Client: The target is Shikimate kinase 1 from Foxunavirus: MSRVSLVVYGPQGCGKSINADKIRAAFGLDNIVDDWHGKTAIPFNGTLVLTCDRVAFNSVHGILRMEFNEAMRQADLA

The starting antibody Fv, numbered sequentially along each chain, is: VH: QVQLQESGPGLVKPSETLSLTCTVSGFSKYLYLWHWVRQAPGKGLEWLGVIHIDGDAFYNTPFTSRLTISVDTSKNQFSLKLSSVTAADTAVYYCARSERTEMDHWGQGTLVTVSS VL: EIVLTQSPDFQSVTPKEKVTITCRASQSVSNYLHWYQQKPDQSPKLLIKHATTLESGIPSRFSGSGSGTDFTLTINSLEAEDAATYYCQQTNTLPLTFGQGTKLEIK

Here is the predicted structure of the unmutated complex.
Amino acid sequence: MSRVSLVVYGPQGCGKSINADKIRAAFGLDNIVDDWHGKTAIPFNGTLVLTCDRVAFNSVHGILRMEFNEAMRQADLA
Amino acid sequence: QVQLQESGPGLVKPSETLSLTCTVSGFSKYLYLWHWVRQAPGKGLEWLGVIHIDGDAFYNTPFTSRLTISVDTSKNQFSLKLSSVTAADTAVYYCARSERTEMDHWGQGTLVTVSS
Amino acid sequence: EIVLTQSPDFQSVTPKEKVTITCRASQSVSNYLHWYQQKPDQSPKLLIKHATTLESGIPSRFSGSGSGTDFTLTINSLEAEDAATYYCQQTNTLPLTFGQGTKLEIK
Repeated sequence: MSRVSLVVYGPQGCGKSINADKIRAAFGLDNIVDDWHGKTAIPFNGTLVLTCDRVAFNSVHGILRMEFNEAMRQADLA
Repeated sequence: QVQLQESGPGLVKPSETLSLTCTVSGFSKYLYLWHWVRQAPGKGLEWLGVIHIDGDAFYNTPFTSRLTISVDTSKNQFSLKLSSVTAADTAVYYCARSERTEMDHWGQGTLVTVSS
Repeated sequence: EIVLTQSPDFQSVTPKEKVTITCRASQSVSNYLHWYQQKPDQSPKLLIKHATTLESGIPSRFSGSGSGTDFTLTINSLEAEDAATYYCQQTNTLPLTFGQGTKLEIK
């Protein structure tokens, strides 16, 4: 059963895409949206959203958001 | 095992700010969300808003101009401030936790009466 | 905003009978629909999560069904302690919303 959606920020080349399935599984999410730039709605539940757009990331409210390094740290604890 | 307990003044004058604190036994999982819900006497449940331990909050539409929810992780507390109250804000106020969106733990509730 | 409409608002019921309460959503909430029981002067208590999953410690006479827009809470053999108000809640879409409640009384 999926959890509230999560938006992860990291600069290009930080490893977001390579680690996406690990993060998704650790947070109990069902889907991945990669390379998000703030132009599409994020489902409230079940979606891991990856972005390198700091402005889009900072505009997210009501769902989970975190920096890539924190997402990896939390995923390693899971 | 998680416990939530509301505290704050039970009587607030009109036009003043209602301020409540929920003390929790711990913010143990990063993914938990923390809610305020109220219930006017004889009425149904009304969701007010939610906060995450990173400080990000979302408020129900009627309250966006008057409501602030905040968190203090060092004290194991999250709080509600509702400004410019009227008699319509008289209610039992509950804090609650959610894990996979359902509210699986609730505080006991505290009645706040708005009266001159 | 998603409106949840419960039916009935009130029902007087006899012990050992089967009770059915419905919740209709104004748009699909998938399975993000939960049921709570609230007895007088008590906090709400989670009964059913994600439409059909019984919360730990809840008697098996309670069950939930449905998905999308039409949901049902069933009490298969009513006991006196089940007199309470029952609420559905959706968590598919912000803002989160509750149904108006269904009050059950014992005849």

Consultant: Every structure and outcome here comes from computation, not measurement.

Client: The first step combines heavy-chain Y30F, F58H and R100K with light-chain L96F. What happens?

Consultant: Predicted affinity falls. Neither this variant nor the start has a reliable placement on the target, so contacts cannot explain why. The start remains the incumbent, the best design so far.

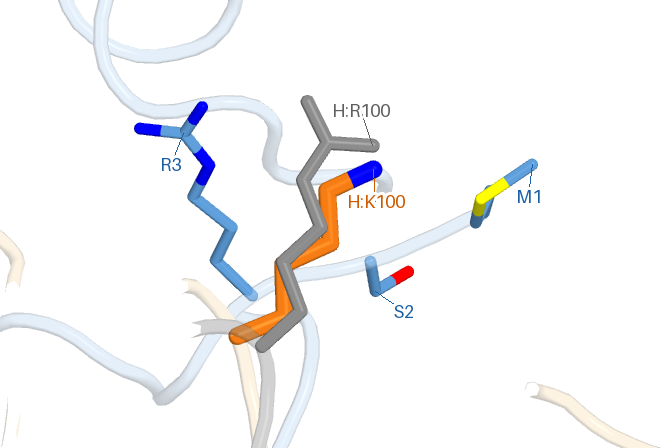
Heavy-chain R100K is shown with the old side chain in gray, the new one in orange, and target M1, S2 and R3 in blue. These views use one predicted model apiece and draw its polar contacts as dashes; the description keeps to bonds found in a majority of the models.

Client: What about heavy-chain Y32D and R100T with light-chain Y32L?

Consultant: Predicted affinity rises, making this the incumbent. A credible pose emerges, with heavy-chain T100 against target R3 and light-chain L32 against target N45, while heavy-chain D32 has no consistent partner. Removing a positive charge near that target arginine may help, but the edits arrive together.

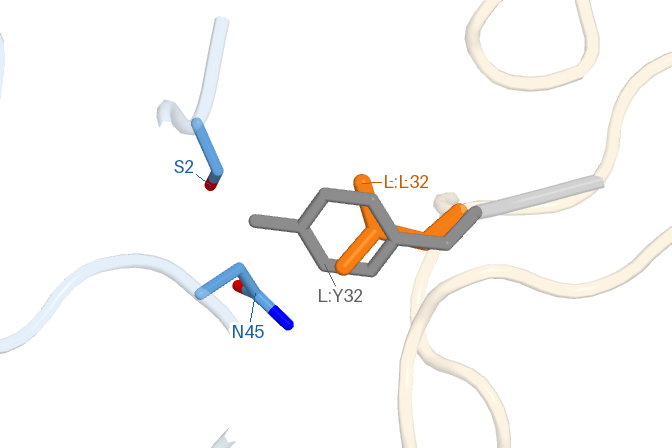
Light-chain Y32L appears with target S2 and N45.

Client: Next come heavy-chain Y30R, D56E and T100V with light-chain L32P.

Consultant: Predicted affinity falls sharply, and the pose becomes uncertain. In the incumbent, heavy-chain D56 forms a salt bridge with target R65 and hydrogen bonds to target H61 and the G62 backbone. The longer glutamate might misalign these, or proline might distort the light-chain loop.

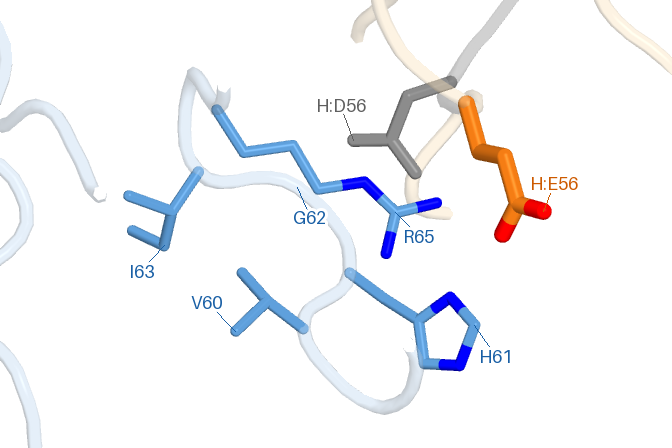
Heavy-chain D56E is drawn with target H61, G62 and R65.

Client: And heavy-chain Y30F, A57G and T101I with light-chain L94I?

Consultant: There is a large fall in predicted affinity, with no trustworthy new contacts to inspect. Heavy-chain Y30, which lies against target M66 and Q74, loses its hydroxyl. Heavy-chain T101 and light-chain L94 both touch target F44, so reshaping them together may spoil the fit around that ring.

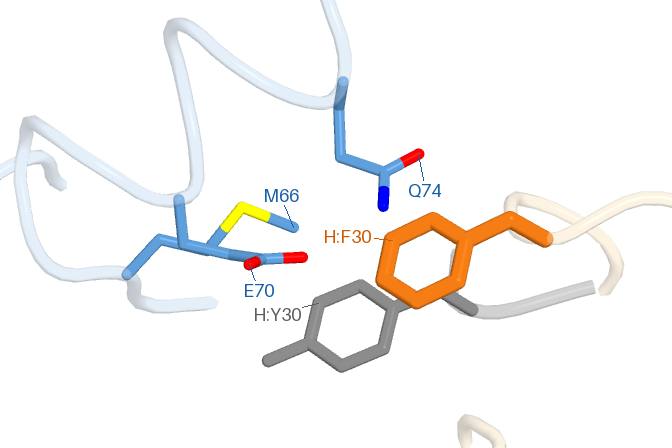
Heavy-chain Y30F is shown with target M66, E70 and Q74.

Client: How does heavy-chain L31V fare with light-chain L32I and L94N?

Consultant: Predicted affinity falls. The incumbent's heavy-chain L31 meets the hydrophobic target residues F27 and L64, and valine has less reach. Light-chain L94N puts a polar group where leucine meets target F44. Either could cost packing, though the variant cannot be placed reliably.

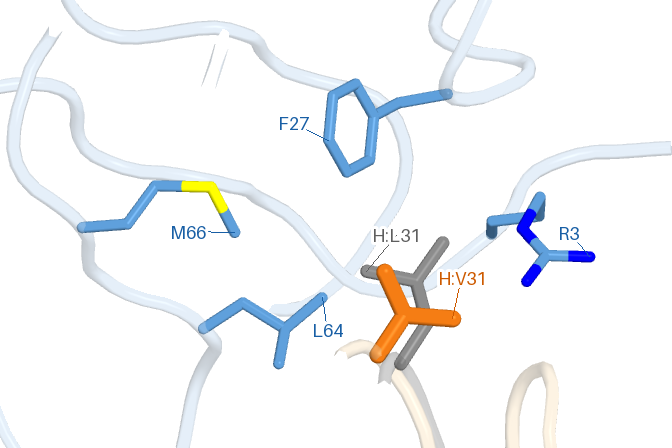
Heavy-chain L31V appears with target R3, F27, L64 and M66.

Client: What do heavy-chain L31F and F58N do?

Consultant: Predicted affinity falls steeply, leaving no dependable pose. Phenylalanine may be too bulky beside target F27 and L64, while asparagine removes the heavy-chain ring that rests on target H61 and G62.

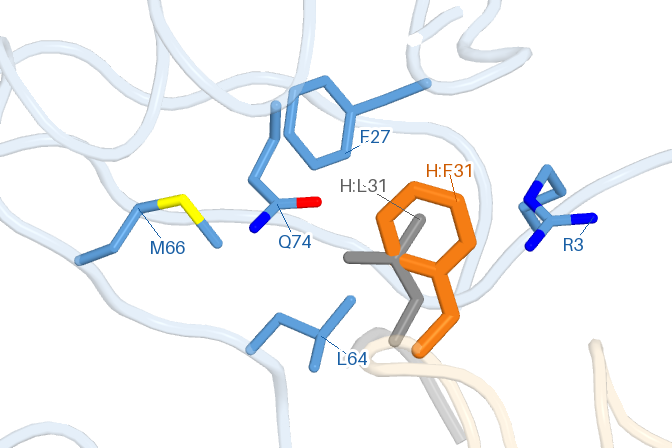
Heavy-chain L31F is laid onto the earlier design's pose, with target F27, L64 and M66.

Client: Suppose heavy-chain H52Y and T100V come with light-chain L32T and L94M.

Consultant: That brings a large fall in predicted affinity. All these positions touch the target in the incumbent, including heavy-chain H52 at target L64 and heavy-chain T100 at target R3. With the new arrangement unresolved, the contacts single out no culprit.

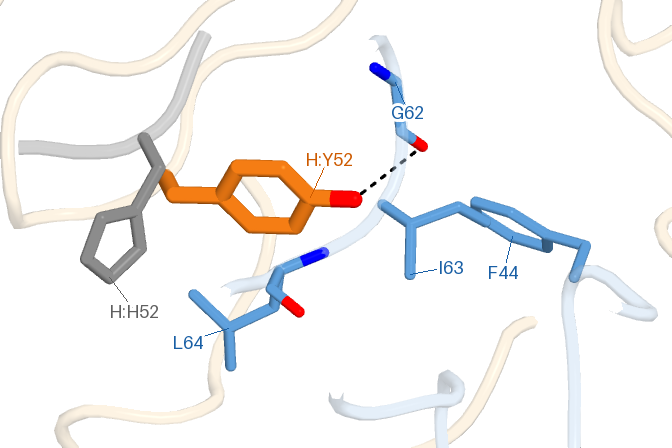
Heavy-chain H52Y is drawn with target G62, I63 and L64.

Client: What about heavy-chain F58Y, S98G and T100F?

Consultant: Predicted affinity falls, so the second step's design remains the incumbent. The variant's placement is unclear. A large ring replacing heavy-chain T100 might crowd target R3. Heavy-chain S98 has no stable target contact, but glycine there could loosen its loop.

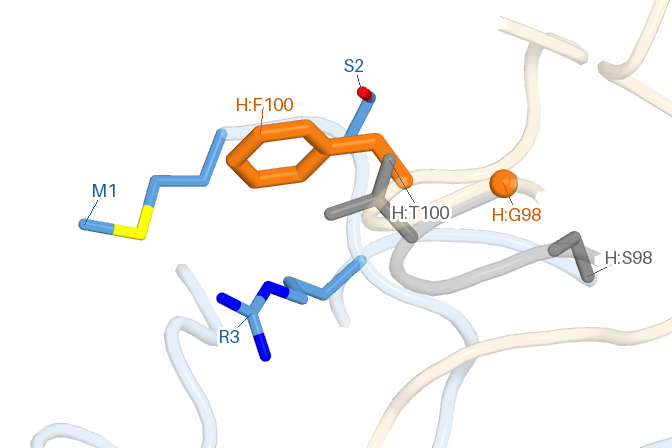
Heavy-chain T100F and S98G appear with target M1, S2 and R3.

Client: The next step has heavy-chain Y30P, L31Q and H52Y with light-chain L32Y.

Consultant: Predicted affinity rises sharply, and all four edits carry forward. Heavy-chain Q31 keeps leucine's packing with target F27 and L64, extends it to target R3 and V4, and hydrogen-bonds to the target backbone at V4 and F27. Glutamine can do both jobs because its carbon stem ends in an amide. Heavy-chain P30 still touches target M66 and Q74.

The tyrosines also combine packing with hydrogen bonding. Heavy-chain Y52 keeps target L64, adds target I63 and bonds to the target G62 backbone. Light-chain Y32, the starting residue restored, stays against target N45 and bonds to target S2.

Elsewhere, heavy-chain D32 gains a salt bridge with target R3, and light-chain T91 a backbone hydrogen bond to target N45. However, heavy-chain K29 now brings a like charge near target R3, and heavy-chain D56 loses its bonds to target H61 and G62. The gains plausibly outweigh these costs, but no edit earns sole credit: heavy-chain H52Y also belongs to the losing seventh step.

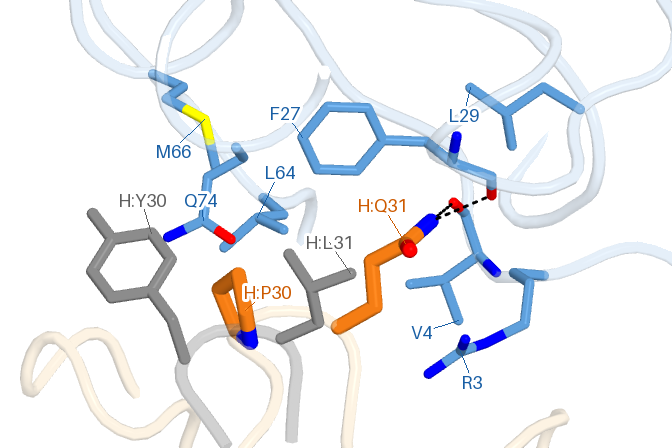
Heavy-chain L31Q and Y30P are shown with target R3, V4, F27, L64, M66 and Q74.

Client: What follows from heavy-chain Q31L, D32Y and D54E?

Consultant: Predicted affinity falls a long way. Heavy-chain L31 touches only target F27, without the backbone bonds, and heavy-chain Y32 gives up the salt bridge to target R3. Heavy-chain E54 only grazes target L64 and R65, as aspartate does. Heavy-chain E99 trades its backbone hydrogen bond to target R3 for packing and a salt bridge, while heavy-chain P30 loses target M66. This suggests that the polar pair at heavy-chain 31 and 32 matters.

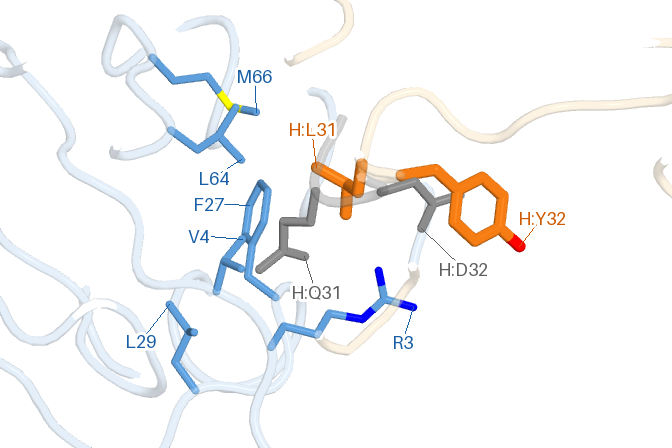
Heavy-chain Q31L and D32Y appear with target R3, V4, F27 and L64.

Client: And light-chain Y32W with L94I?

Consultant: The fall in predicted affinity is large, and the pose is in doubt. Tryptophan is bulkier and lacks the hydroxyl of light-chain Y32, the likely partner of target S2. Isoleucine branches closer to the backbone than leucine and may fit target F44 and G62 less well.

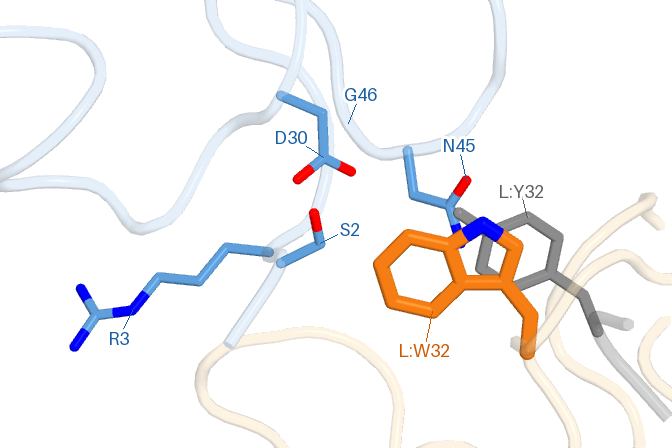
Light-chain Y32W is drawn with target S2, R3 and N45.

Client: How about heavy-chain T101D with light-chain Y32N and L96V?

Consultant: Predicted affinity falls heavily, with no clear placement. Aspartate puts a charge where heavy-chain T101 meets the nonpolar target F44, and asparagine may be too short to span target S2 and N45. Light-chain L96 only brushes target F44, so it has little direct contact to lose.

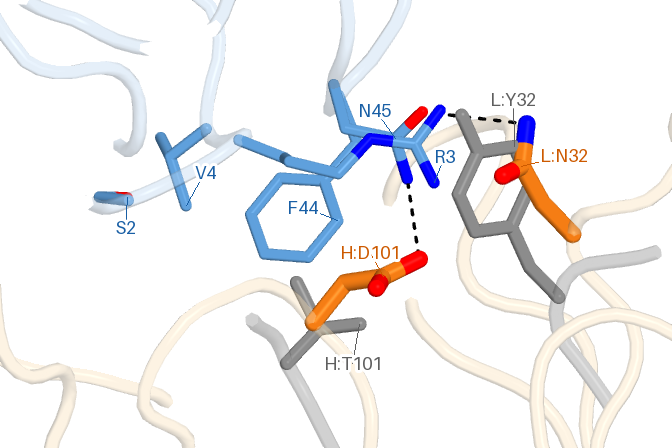
Light-chain Y32N and heavy-chain T101D appear with target S2, F44 and N45.

Client: What happens with heavy-chain L33F and T100N?

Consultant: Predicted affinity falls sharply. Heavy-chain L33 sits against target V4 and F44, where a ring may not fit, and asparagine may not reproduce threonine's packing against target R3. No reliable pose is available to distinguish these ideas.

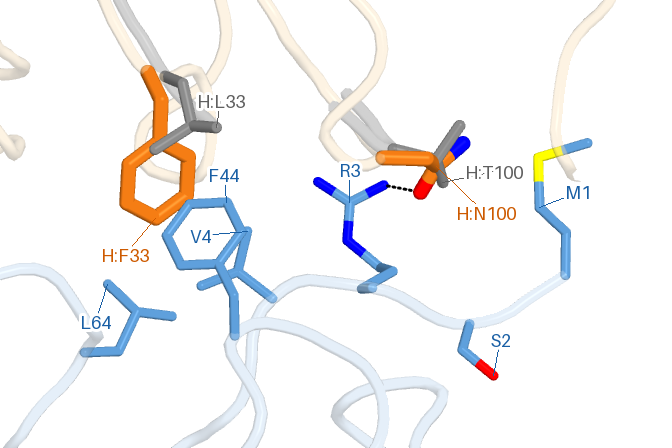
Heavy-chain T100N and L33F are shown with target R3, V4 and F44.

Client: And heavy-chain T101S with M103I?

Consultant: Predicted affinity rises, and this becomes the incumbent. Heavy-chain 101 exchanges threonine's packing against target F44 for serine's hydrogen bond to target N45, perhaps because losing the methyl lets the hydroxyl reorient. Target R3 also gains a hydrogen bond with heavy-chain Q31 and a salt bridge with heavy-chain E99. Neither residue at heavy-chain 103 consistently touches the target, so any contribution there is probably indirect.

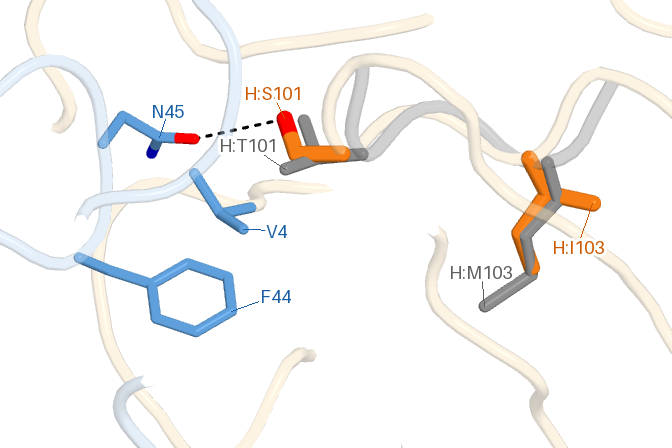
Heavy-chain T101S and M103I appear with target V4, F44 and N45.

Client: What do heavy-chain Q31L and Y52H give?

Consultant: They give a steep fall in predicted affinity and an uncertain pose. Leucine's side chain cannot make glutamine's hydrogen bonds to target R3, V4 and F27, and histidine may not reach the target G62 backbone. This supports the pair's value without separating their contributions.

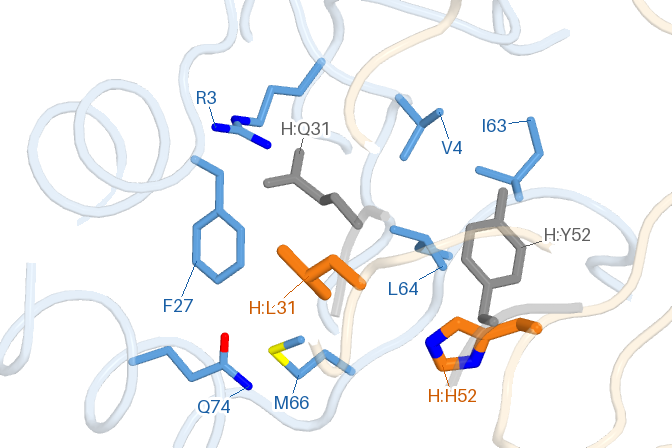
Heavy-chain Q31L and Y52H are drawn with target R3, V4, F27, I63 and L64.

Client: Next are heavy-chain D32G and S101R.

Consultant: Predicted affinity falls greatly. Glycine removes the carboxylate paired with target R3, and arginine may be too large where serine bonds to target N45. Both explanations are inferences, since the variant has no settled placement.

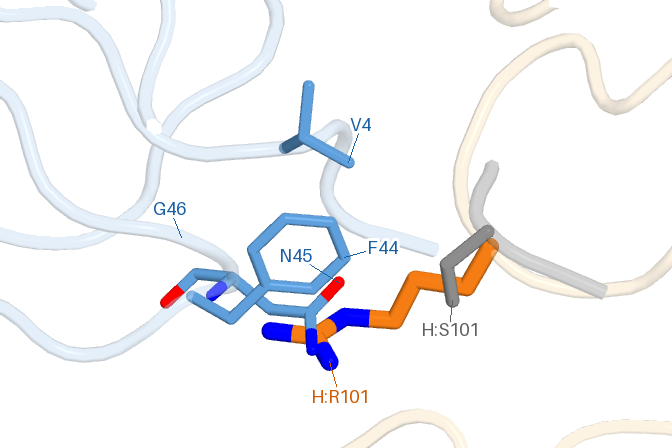
Heavy-chain S101R is laid onto the earlier design's pose, with target V4, F44 and N45.

Client: What about heavy-chain D56G and T100S with light-chain Y32L and L96S?

Consultant: Predicted affinity falls far below the incumbent's, and the new contacts cannot be trusted. Light-chain L32 lacks a hydroxyl for target S2, and heavy-chain S100 offers less surface to target S2 and R3. Heavy-chain D56 and light-chain L96 only skim the target in the incumbent, although replacing them could alter their loops.

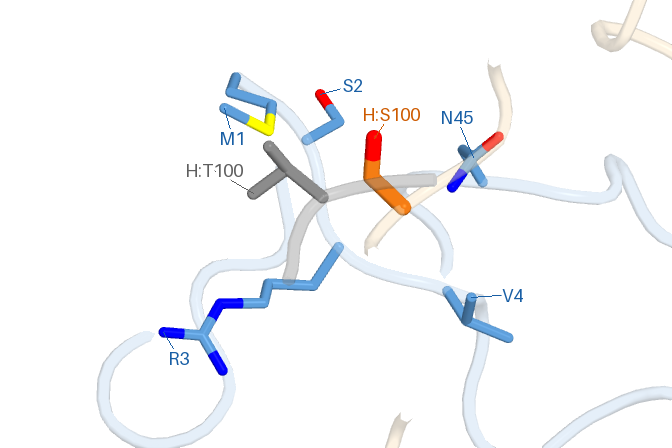
Heavy-chain T100S appears with target M1, S2 and R3.

Client: Which design is best overall?

Consultant: The fourteenth step's design, whose predicted affinity is far above the start's and whose interface is modelled with confidence. It carries heavy-chain Y30P, L31Q, Y32D, H52Y, R100T, T101S and M103I, with the light chain back at its starting sequence: VH: QVQLQESGPGLVKPSETLSLTCTVSGFSKPQDLWHWVRQAPGKGLEWLGVIYIDGDAFYNTPFTSRLTISVDTSKNQFSLKLSSVTAADTAVYYCARSETSEIDHWGQGTLVTVSS VL: EIVLTQSPDFQSVTPKEKVTITCRASQSVSNYLHWYQQKPDQSPKLLIKHATTLESGIPSRFSGSGSGTDFTLTINSLEAEDAATYYCQQTNTLPLTFGQGTKLEIK

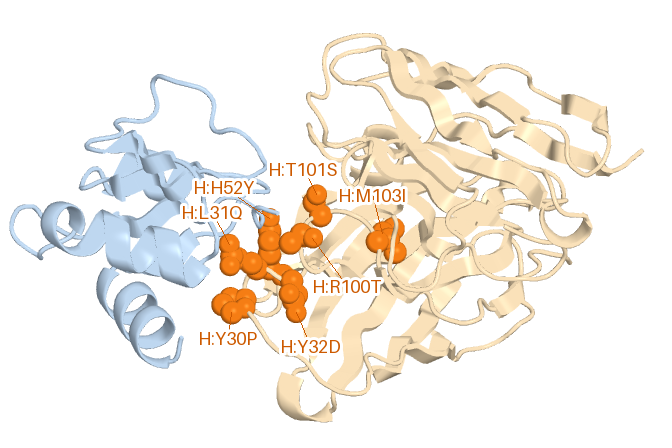
The whole complex shows the target in pale blue, the binder in pale orange, and side chains that differ from the start as orange spheres.

Client: What does this target want from a binder?

Consultant: The predictions favor side chains that both pack and hydrogen-bond on this site, which is mostly loops. These are heavy-chain Q31 at target V4 and F27, heavy-chain Y52 at target G62 to L64, and light-chain Y32 at target S2 and N45. Around target R3 they favor acidic heavy-chain D32 and E99 with the compact, neutral heavy-chain T100. At target N45 they favor the small hydroxyl side chain of heavy-chain S101.

Nonpolar support comes from heavy-chain L33 and light-chain L94 at target F44, heavy-chain F58 at target H61 and G62, and heavy-chain P30 at target M66 and Q74.

The predictions disfavor charge at heavy-chain 101, bulky rings at heavy-chain 31, 33 or 100, and removing the groups that bond to the target backbone or pair with target R3. Every step changes several residues, so each of these preferences is inferred from combinations.